# Fitting a helical minibinder to an exposed loop of excinuclease ABC subunit B

The chemical problem at this site was to cover exposed hydrophobic side chains while satisfying the polar groups around them. The target, excinuclease ABC subunit B from Flavobacteriales (possibly a single domain of it), presented a short loop between helices, with an aromatic ring and backbone groups available to a partner.

Target sequence: MIQDKDFTLRLIRQLSQALEKLLLGKPEESLMQKELDFDSLMKDIFKIDFLELSLKSKEEIIEMVRLRESRDHVDYYEMLGNVFMFHFRTEDKLNFAEKAKFFYELYLQTSGIFAMPIINRINELNAVLK

Starting binder sequence: SEEEDEEEIDELVERYKDMMKRAKSPEEVEEIMEEAKEELRELLEEFRAEGGPELESYVKNAMSFLELFKEHYIKKLEEEEEYRRSRRGRRRRR

The target's loop comprised Gly112, Ile113 and Phe114, with Glu105, Leu108 and Gln109 on one side and Met116, Ile119, Asn120 and Asn123 on the other. The binder had 94 residues, so every higher number below belongs to the target.

From the binder's first helix, Val13 touched Phe114 and Lys17 hydrogen-bonded to the Gly112 backbone. On its third helix, Tyr58, Asn61, Ala62 and Phe65 gathered around Phe114, while Leu68, Phe69 and His72 lay near Gln109.

All structures and outcomes were computed, not measured, with each effect judged by comparing predicted interfaces. Each round edited the best design so far, called the baseline.

## Round 1. Lys17Arg/Ser64Pro

Lys17Arg/Ser64Pro was predicted to bind worse than the starting design. Arginine kept the hydrogen bond to the target's Gly112 backbone and added packing there, but the binder's Phe65 lost contact with that glycine. Proline gave up the serine's faint touch on Ile119. Lacking a backbone NH, it may have disturbed the helix just before Phe65.

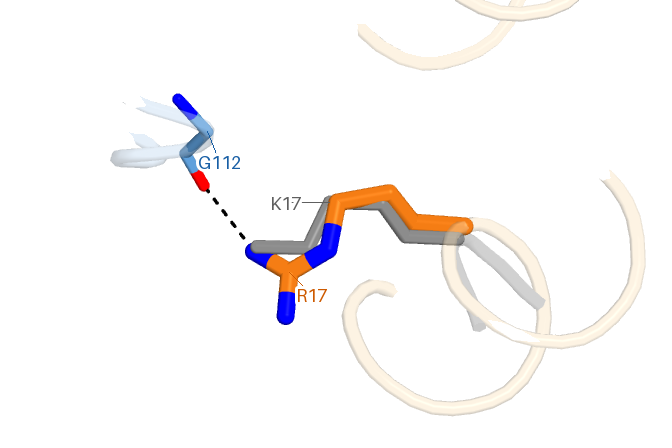
Lys17Arg beside the target's Gly112, with the old side chain gray, the new one orange and target residues blue. In every panel, a dashed line is a polar contact in that particular model; the discussion ignores those that don't recur across predictions.

## Round 2. Ile9Phe/Asn61Gly

Ile9Phe/Asn61Gly brought a predicted loss. The binder's Asn61 had packed against Phe114, Met116 and Ile119 while hydrogen-bonding to Asn120 and Asn123, and glycine left only glancing contacts. Phe9 made no lasting contact, and Leu68 lost its backbone hydrogen bond to Gln109. Removing the amide, which can both donate and accept hydrogen bonds, was the likelier cause.

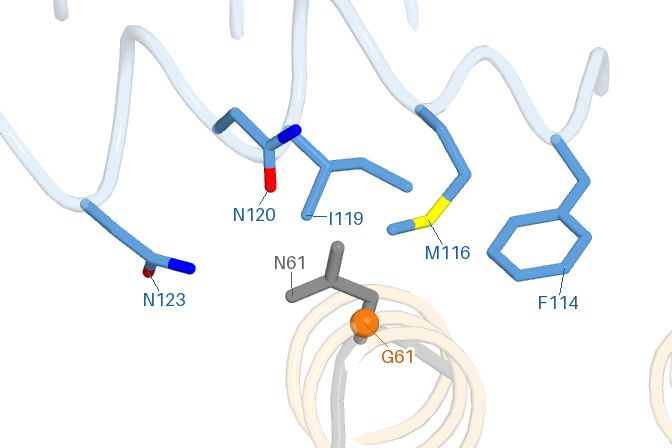
Asn61Gly with the target's Phe114, Met116, Ile119, Asn120 and Asn123.

## Round 3. Phe65Leu/Leu68Phe

Phe65Leu/Leu68Phe scored far below the baseline. The binder's Phe65 had spanned Leu108, Gly112, Ile113, Phe114 and Ile119, whereas leucine reached only Phe114 and Ile119. Phe68 gained packing on Gln109 and Ile119 but lost the backbone hydrogen bond. The pose shifted, with new contacts elsewhere but Tyr58 off Phe114, and Phe69 off Leu108 and Gln109. A ring one turn along apparently could not substitute.

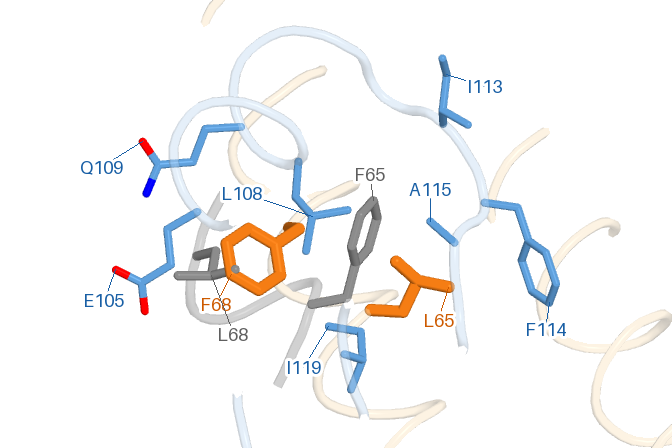
Phe65Leu/Leu68Phe with the target's Glu105, Leu108, Gln109, Ile113, Phe114 and Ile119.

## Round 4. Gly52Ser/Ser57Glu/Ser64Thr

With Gly52Ser/Ser57Glu/Ser64Thr, predicted binding was essentially unchanged. Binder position 52, in a loop, stayed clear of the target. The longer Glu57 hydrogen-bonded to Asn120, and Thr64 packed on Ile119, which serine had only brushed. These additions at the rim seemed to count for little, and the starting design remained the baseline.

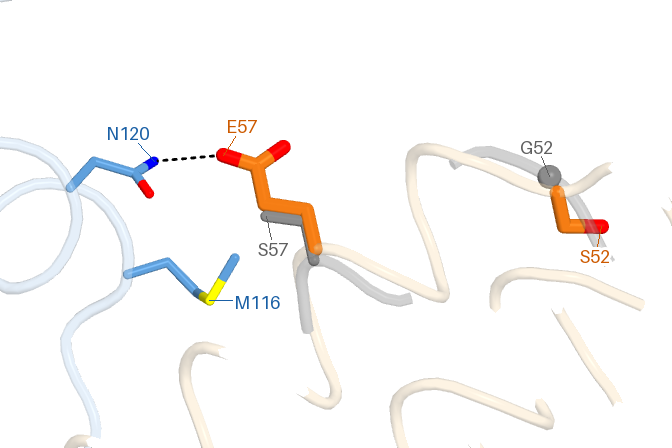
Ser57Glu and Gly52Ser with the target's Met116 and Asn120.

## Round 5. Asp10Asn/Val13Phe/Ala62Val

Asp10Asn/Val13Phe/Ala62Val was predicted to be severely damaging. No reliable complex emerged, so the new contacts could not be read. The binder's Val13 and Ala62 had both packed on Phe114, which Asp10 only grazed. Enlarging both plausibly crowded the space for the target's ring.

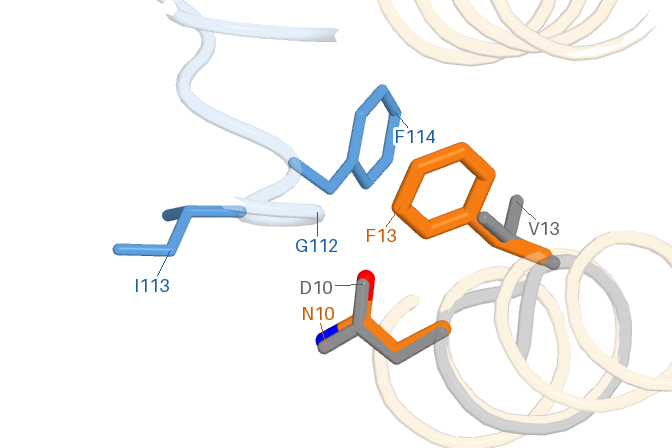
Val13Phe and Asp10Asn laid onto the earlier pose, beside the target's Gly112, Ile113 and Phe114.

## Round 6. Ala62Asp/Phe69Gly

A large predicted loss followed Ala62Asp/Phe69Gly, and the binder's placement became uncertain. Aspartate put a charge where a methyl group had met the target's Phe114, probably a costly place to shed water. Glycine removed the ring that had covered Leu108, Gln109 and Gly112, and may also have loosened the helix.

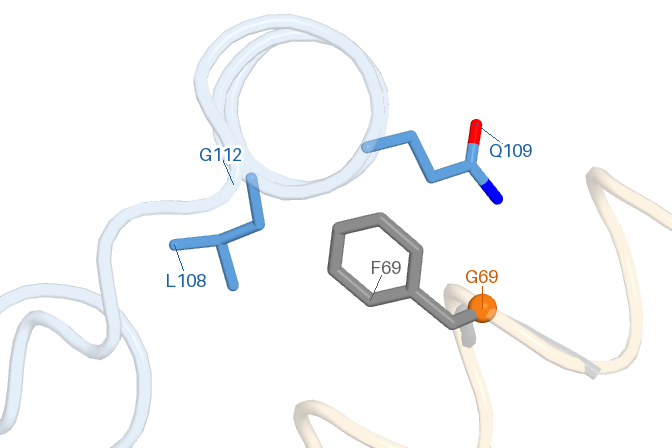
Phe69Gly laid onto the earlier pose, with the target's Leu108, Gln109 and Gly112.

## Round 7. Ser57Ile/Ala62Met/Phe65Tyr

Ser57Ile/Ala62Met/Phe65Tyr was predicted to bind much worse, with no dependable pose. The binder's Ser57 had been marginal, but Ala62 and Phe65 both bore on Phe114. Methionine may have overfilled the alanine's space, while tyrosine brought a hydroxyl into largely nonpolar surroundings, possibly without a partner.

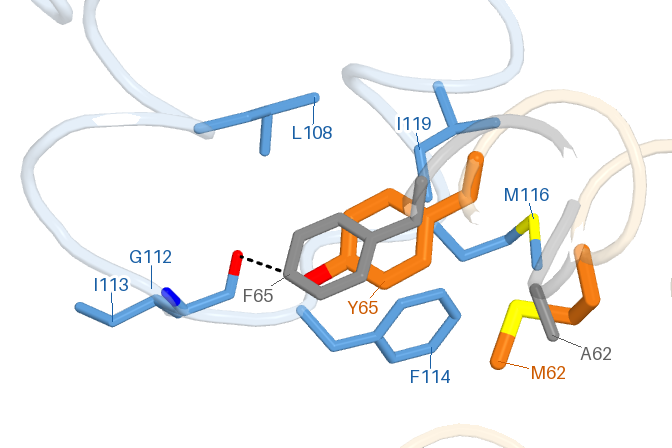
Phe65Tyr and Ala62Met with the target's Leu108, Gly112, Ile113, Phe114, Met116 and Ile119.

## Round 8. Lys17Thr/Phe65Leu

Lys17Thr/Phe65Leu sharply reduced predicted binding, and the complex could not be modelled with confidence. Threonine was probably too short to reach the target's Gly112 backbone as lysine had, and leucine had covered less surface than Phe65 in round 3. Together they may have weakened the hold on the loop from both binder helices.

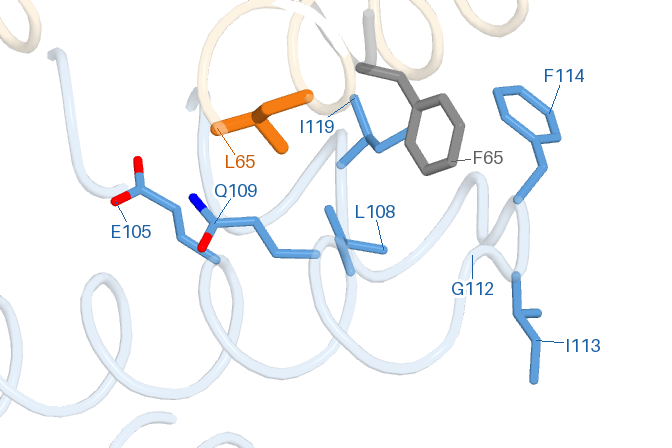
Phe65Leu with the target's Leu108, Gly112, Ile113, Phe114 and Ile119.

## Round 9. Ile9Pro/Lys17Arg/Ala62Ser

Ile9Pro/Lys17Arg/Ala62Ser fell far below the baseline in predicted binding. Arg17 again bonded to and packed on the target's Gly112, but Ser62 only skimmed Phe114 and Pro9 made no stable contact. Phe65 left Gly112, and Leu68 traded its hydrogen bond to Gln109 for packing. A proline in the first helix and a hydroxyl beside the target's ring were both plausible causes.

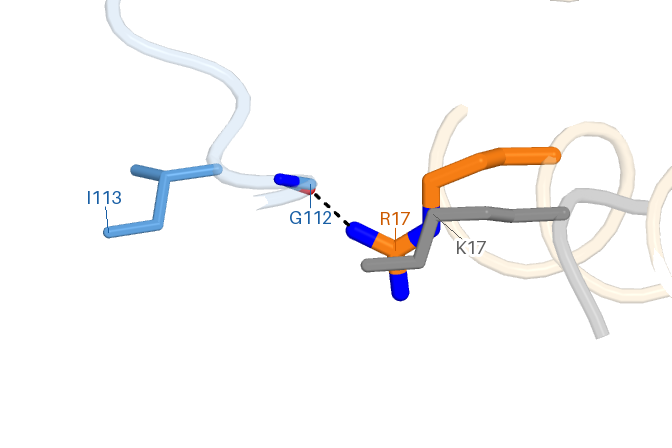
Lys17Arg with the target's Gly112 and Ile113.

## Round 10. Asn61Thr/Phe65Tyr

For Asn61Thr/Phe65Tyr the predicted loss was large, and no trustworthy pose remained. Threonine, shorter and branched near the backbone, was unlikely to reproduce Asn61's hydrogen bonds to the target's Asn120 and Asn123. Tyrosine again added a hydroxyl to the central ring, and the two effects could not be separated.

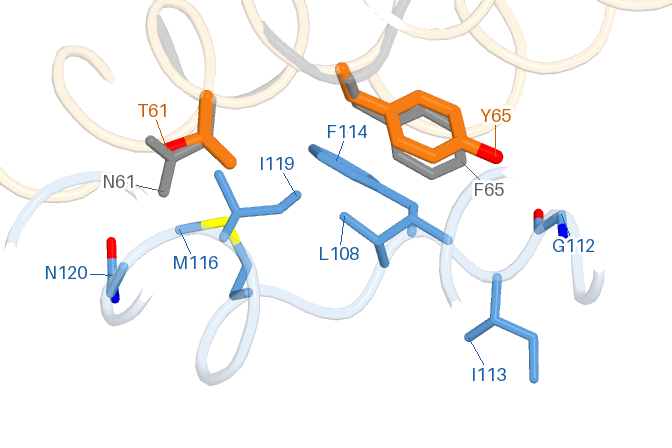
Phe65Tyr and Asn61Thr laid onto the earlier pose, with the target's Leu108, Phe114, Met116, Ile119 and Asn120.

## Round 11. Ser57Glu/His72Gly

Ser57Glu/His72Gly was predicted to bind much better and became the baseline. Glu57 only grazed the target's Asn120, and Gly72 kept just a trace of the histidine's contact with Gln109. The binder's Lys17 gained packing on Gly112, while Phe69 left Leu108 and Gln109.

These contacts did not explain so large a gain. Since Glu57 had appeared in the neutral round 4, removing the histidine may have mattered more, perhaps by letting the helix settle, but neither edit was tested alone.

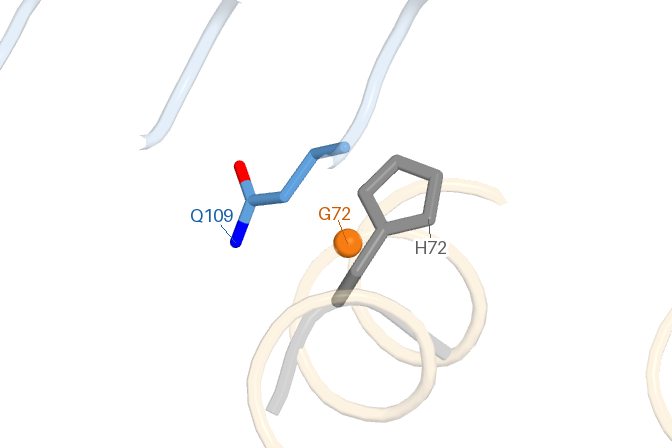
His72Gly beside the target's Gln109.

## Round 12. Asp10Thr/Tyr58His/Glu71Leu

Asp10Thr/Tyr58His/Glu71Leu scored far below the new baseline. His58 packed on the target's Phe114 and Met116 as tyrosine had, while Thr10 and Leu71 stayed at the fringes of Phe114 and Gln109, respectively. The contacts offered no explanation for the loss.

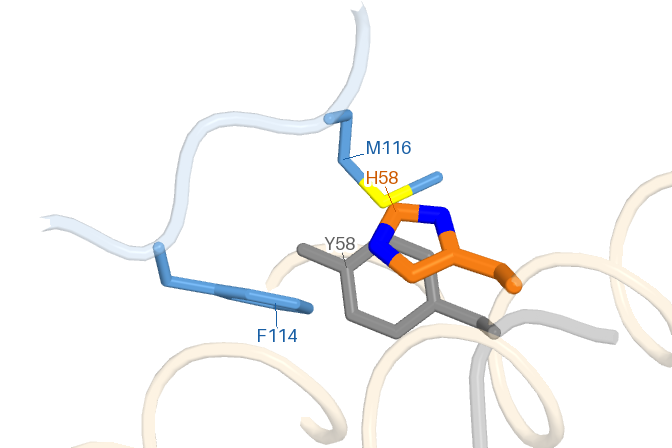
Tyr58His with the target's Phe114 and Met116.

## Round 13. Asp10Asn/Leu68Ile/Phe69Leu

Asp10Asn/Leu68Ile/Phe69Leu gave a predicted gain, and all three edits were carried forward. In the baseline, Leu68 had packed only on Glu105. Isoleucine also reached Leu108 and Gln109, keeping the backbone hydrogen bond to the latter. Leu69 gave up Gly112 and lightly touched Leu108 and Gln109, while Asn10 remained marginal.

Better coverage of the target's helix may have helped, although the binder's Glu71 now sat near the like-charged Glu105.

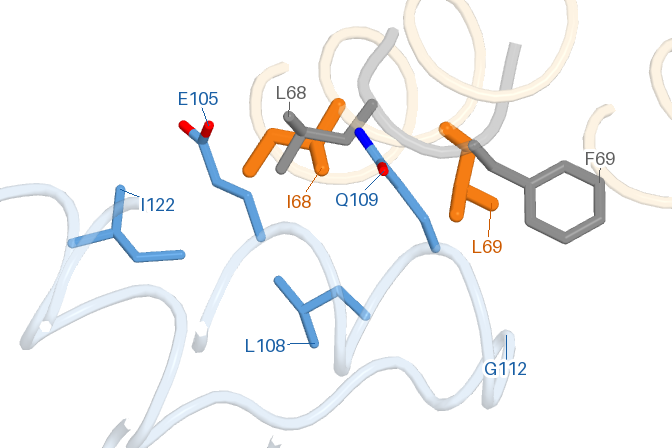
Leu68Ile/Phe69Leu with the target's Glu105, Leu108, Gln109, Gly112 and Ile122.

## Round 14. Met20Leu/Glu57His

Met20Leu/Glu57His was predicted to be tolerated, without displacing the baseline. Binder position 20 stayed off the target. His57 hydrogen-bonded to Asn120, but as in round 4, that bond came with no advantage, perhaps because an exposed hydrogen bond merely replaces one to water.

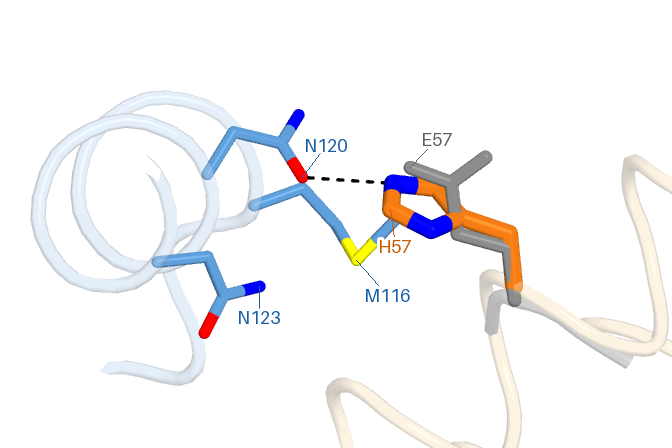
Glu57His with the target's Met116, Asn120 and Asn123.

## Round 15. Phe65Trp/Ile68Leu/Leu69Tyr

Predicted binding was reduced by Phe65Trp/Ile68Leu/Leu69Tyr. Tryptophan kept the phenylalanine's partners and hydrogen-bonded to the target's Ile113 backbone. Tyr69 packed on Gly112, Asn10 packed on Phe114, and Glu71 no longer lay close to Glu105. However, Leu68 lost packing on Leu108 and Gln109. The contacts gave no clear verdict, though the larger rings may have fitted less comfortably.

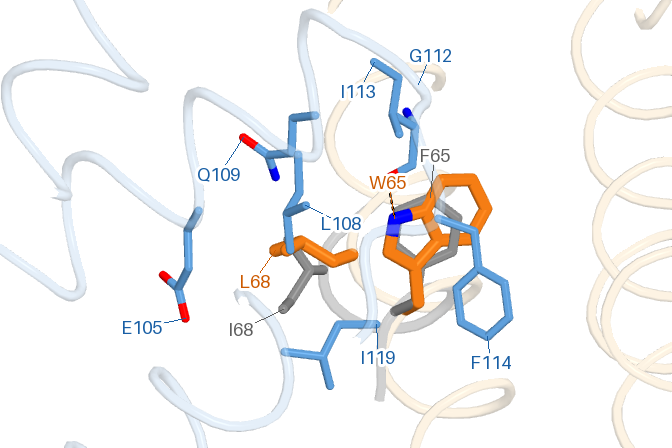
Phe65Trp and Ile68Leu with the target's Glu105, Leu108, Gln109, Gly112, Ile113, Phe114 and Ile119.

## Round 16. Glu57Gly/Ser64Leu/Ile68Leu

Glu57Gly/Ser64Leu/Ile68Leu scored about level with the baseline and was not kept. Gly57 lost a faint contact with the target's Asn120, and Leu64 brushed Ile119 and Asn123 as serine had. Leu68 again withdrew from Leu108 and Gln109, while the Glu71–Glu105 pairing disappeared. Lost packing and relieved repulsion may have cancelled, so isoleucine alone could not be credited for round 13.

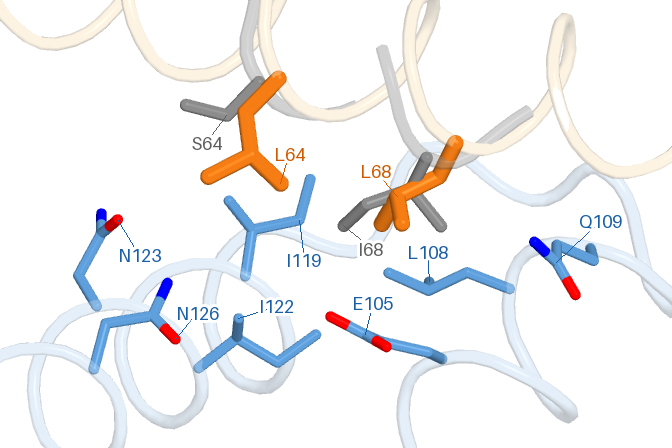
Ile68Leu and Ser64Leu with the target's Glu105, Leu108, Gln109, Ile119 and Asn123.

## Round 17. Phe65Met/Ile68Ala

Phe65Met/Ile68Ala was predicted to be heavily damaging, leaving the pose unresolved. A flexible chain replaced the flat ring across the target's loop, and a methyl group replaced the side chain covering Glu105, Leu108 and Gln109. Shrinking both probably removed too much nonpolar surface.

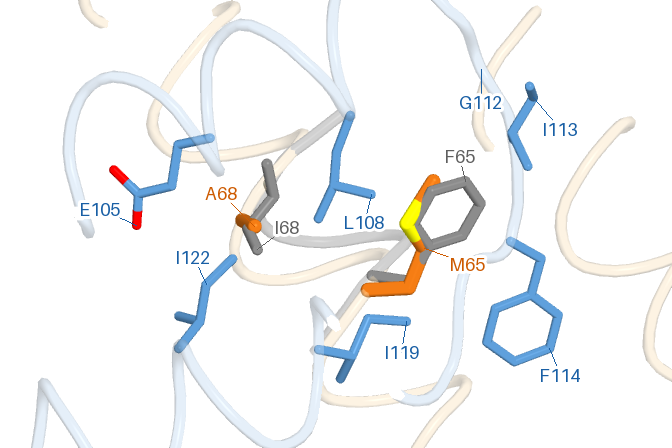
Phe65Met/Ile68Ala with the target's Glu105, Leu108, Gly112, Ile113, Phe114 and Ile119.

## Round 18. Lys17Arg/Tyr58Glu

Lys17Arg/Tyr58Glu left predicted binding about the same, and the baseline stood. Arginine matched lysine's contacts with the target's Gly112, suggesting that the prolines or Ser62 accounted for the losses in rounds 1 and 9. Glu58 still packed on Phe114 and Met116, presumably through its methylene groups, so a ring did not appear essential there.

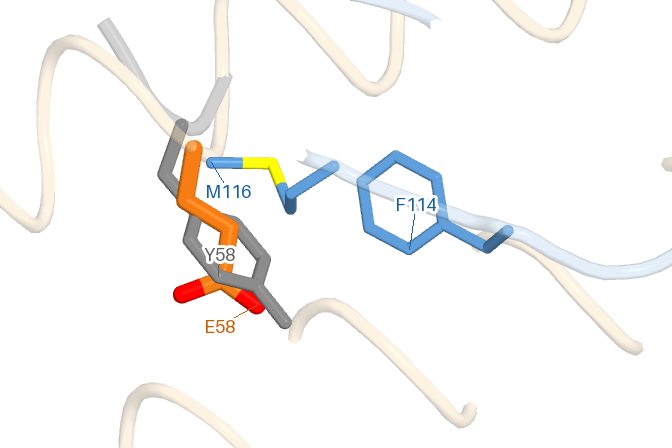
Tyr58Glu with the target's Phe114 and Met116.

## What the predictions favored

The best design came from round 13 and carried Asp10Asn/Ser57Glu/Leu68Ile/Phe69Leu/His72Gly. It was predicted to bind far better than the starting design, with a confidently modelled interface.

Final binder sequence: SEEEDEEEINELVERYKDMMKRAKSPEEVEEIMEEAKEELRELLEEFRAEGGPELEEYVKNAMSFLEILKEGYIKKLEEEEEYRRSRRGRRRRR

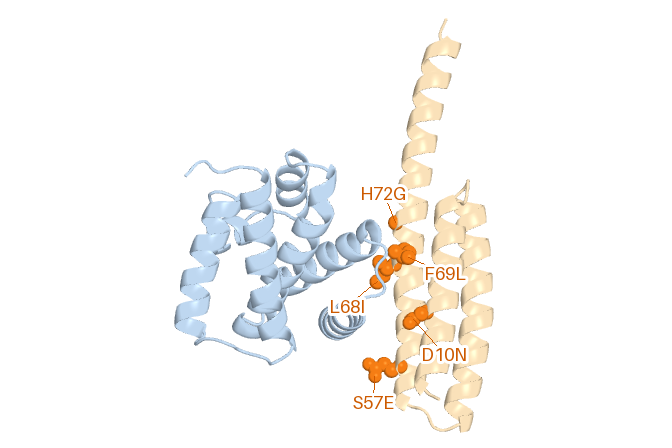
The final complex, with the target pale blue, the binder pale orange and side chains that differ from the start as orange spheres.

Because edits always came in groups, each preference was an inference. The predictions favored enclosing the target's Phe114 with compact, nonpolar Val13 and Ala62, and laying Phe65 across the loop, Leu108 and Ile119. Every variant that replaced Ala62 or Phe65 scored lower. On the polar side, they favored Asn61 bonding to Asn120 and Asn123, and a long donor, lysine or arginine, at position 17 for the Gly112 backbone.

Near the target's Gln109, they favored isoleucine or leucine at binder position 68, alongside the smaller Leu69 and Gly72. Position 57 accepted varied side chains, 64 took threonine or leucine, and 58 took glutamate, although extra hydrogen bonds at the rim brought no evident gain. The predictions argued against helical prolines, added bulk or polarity at position 62, and any loss of the plain phenyl ring at position 65.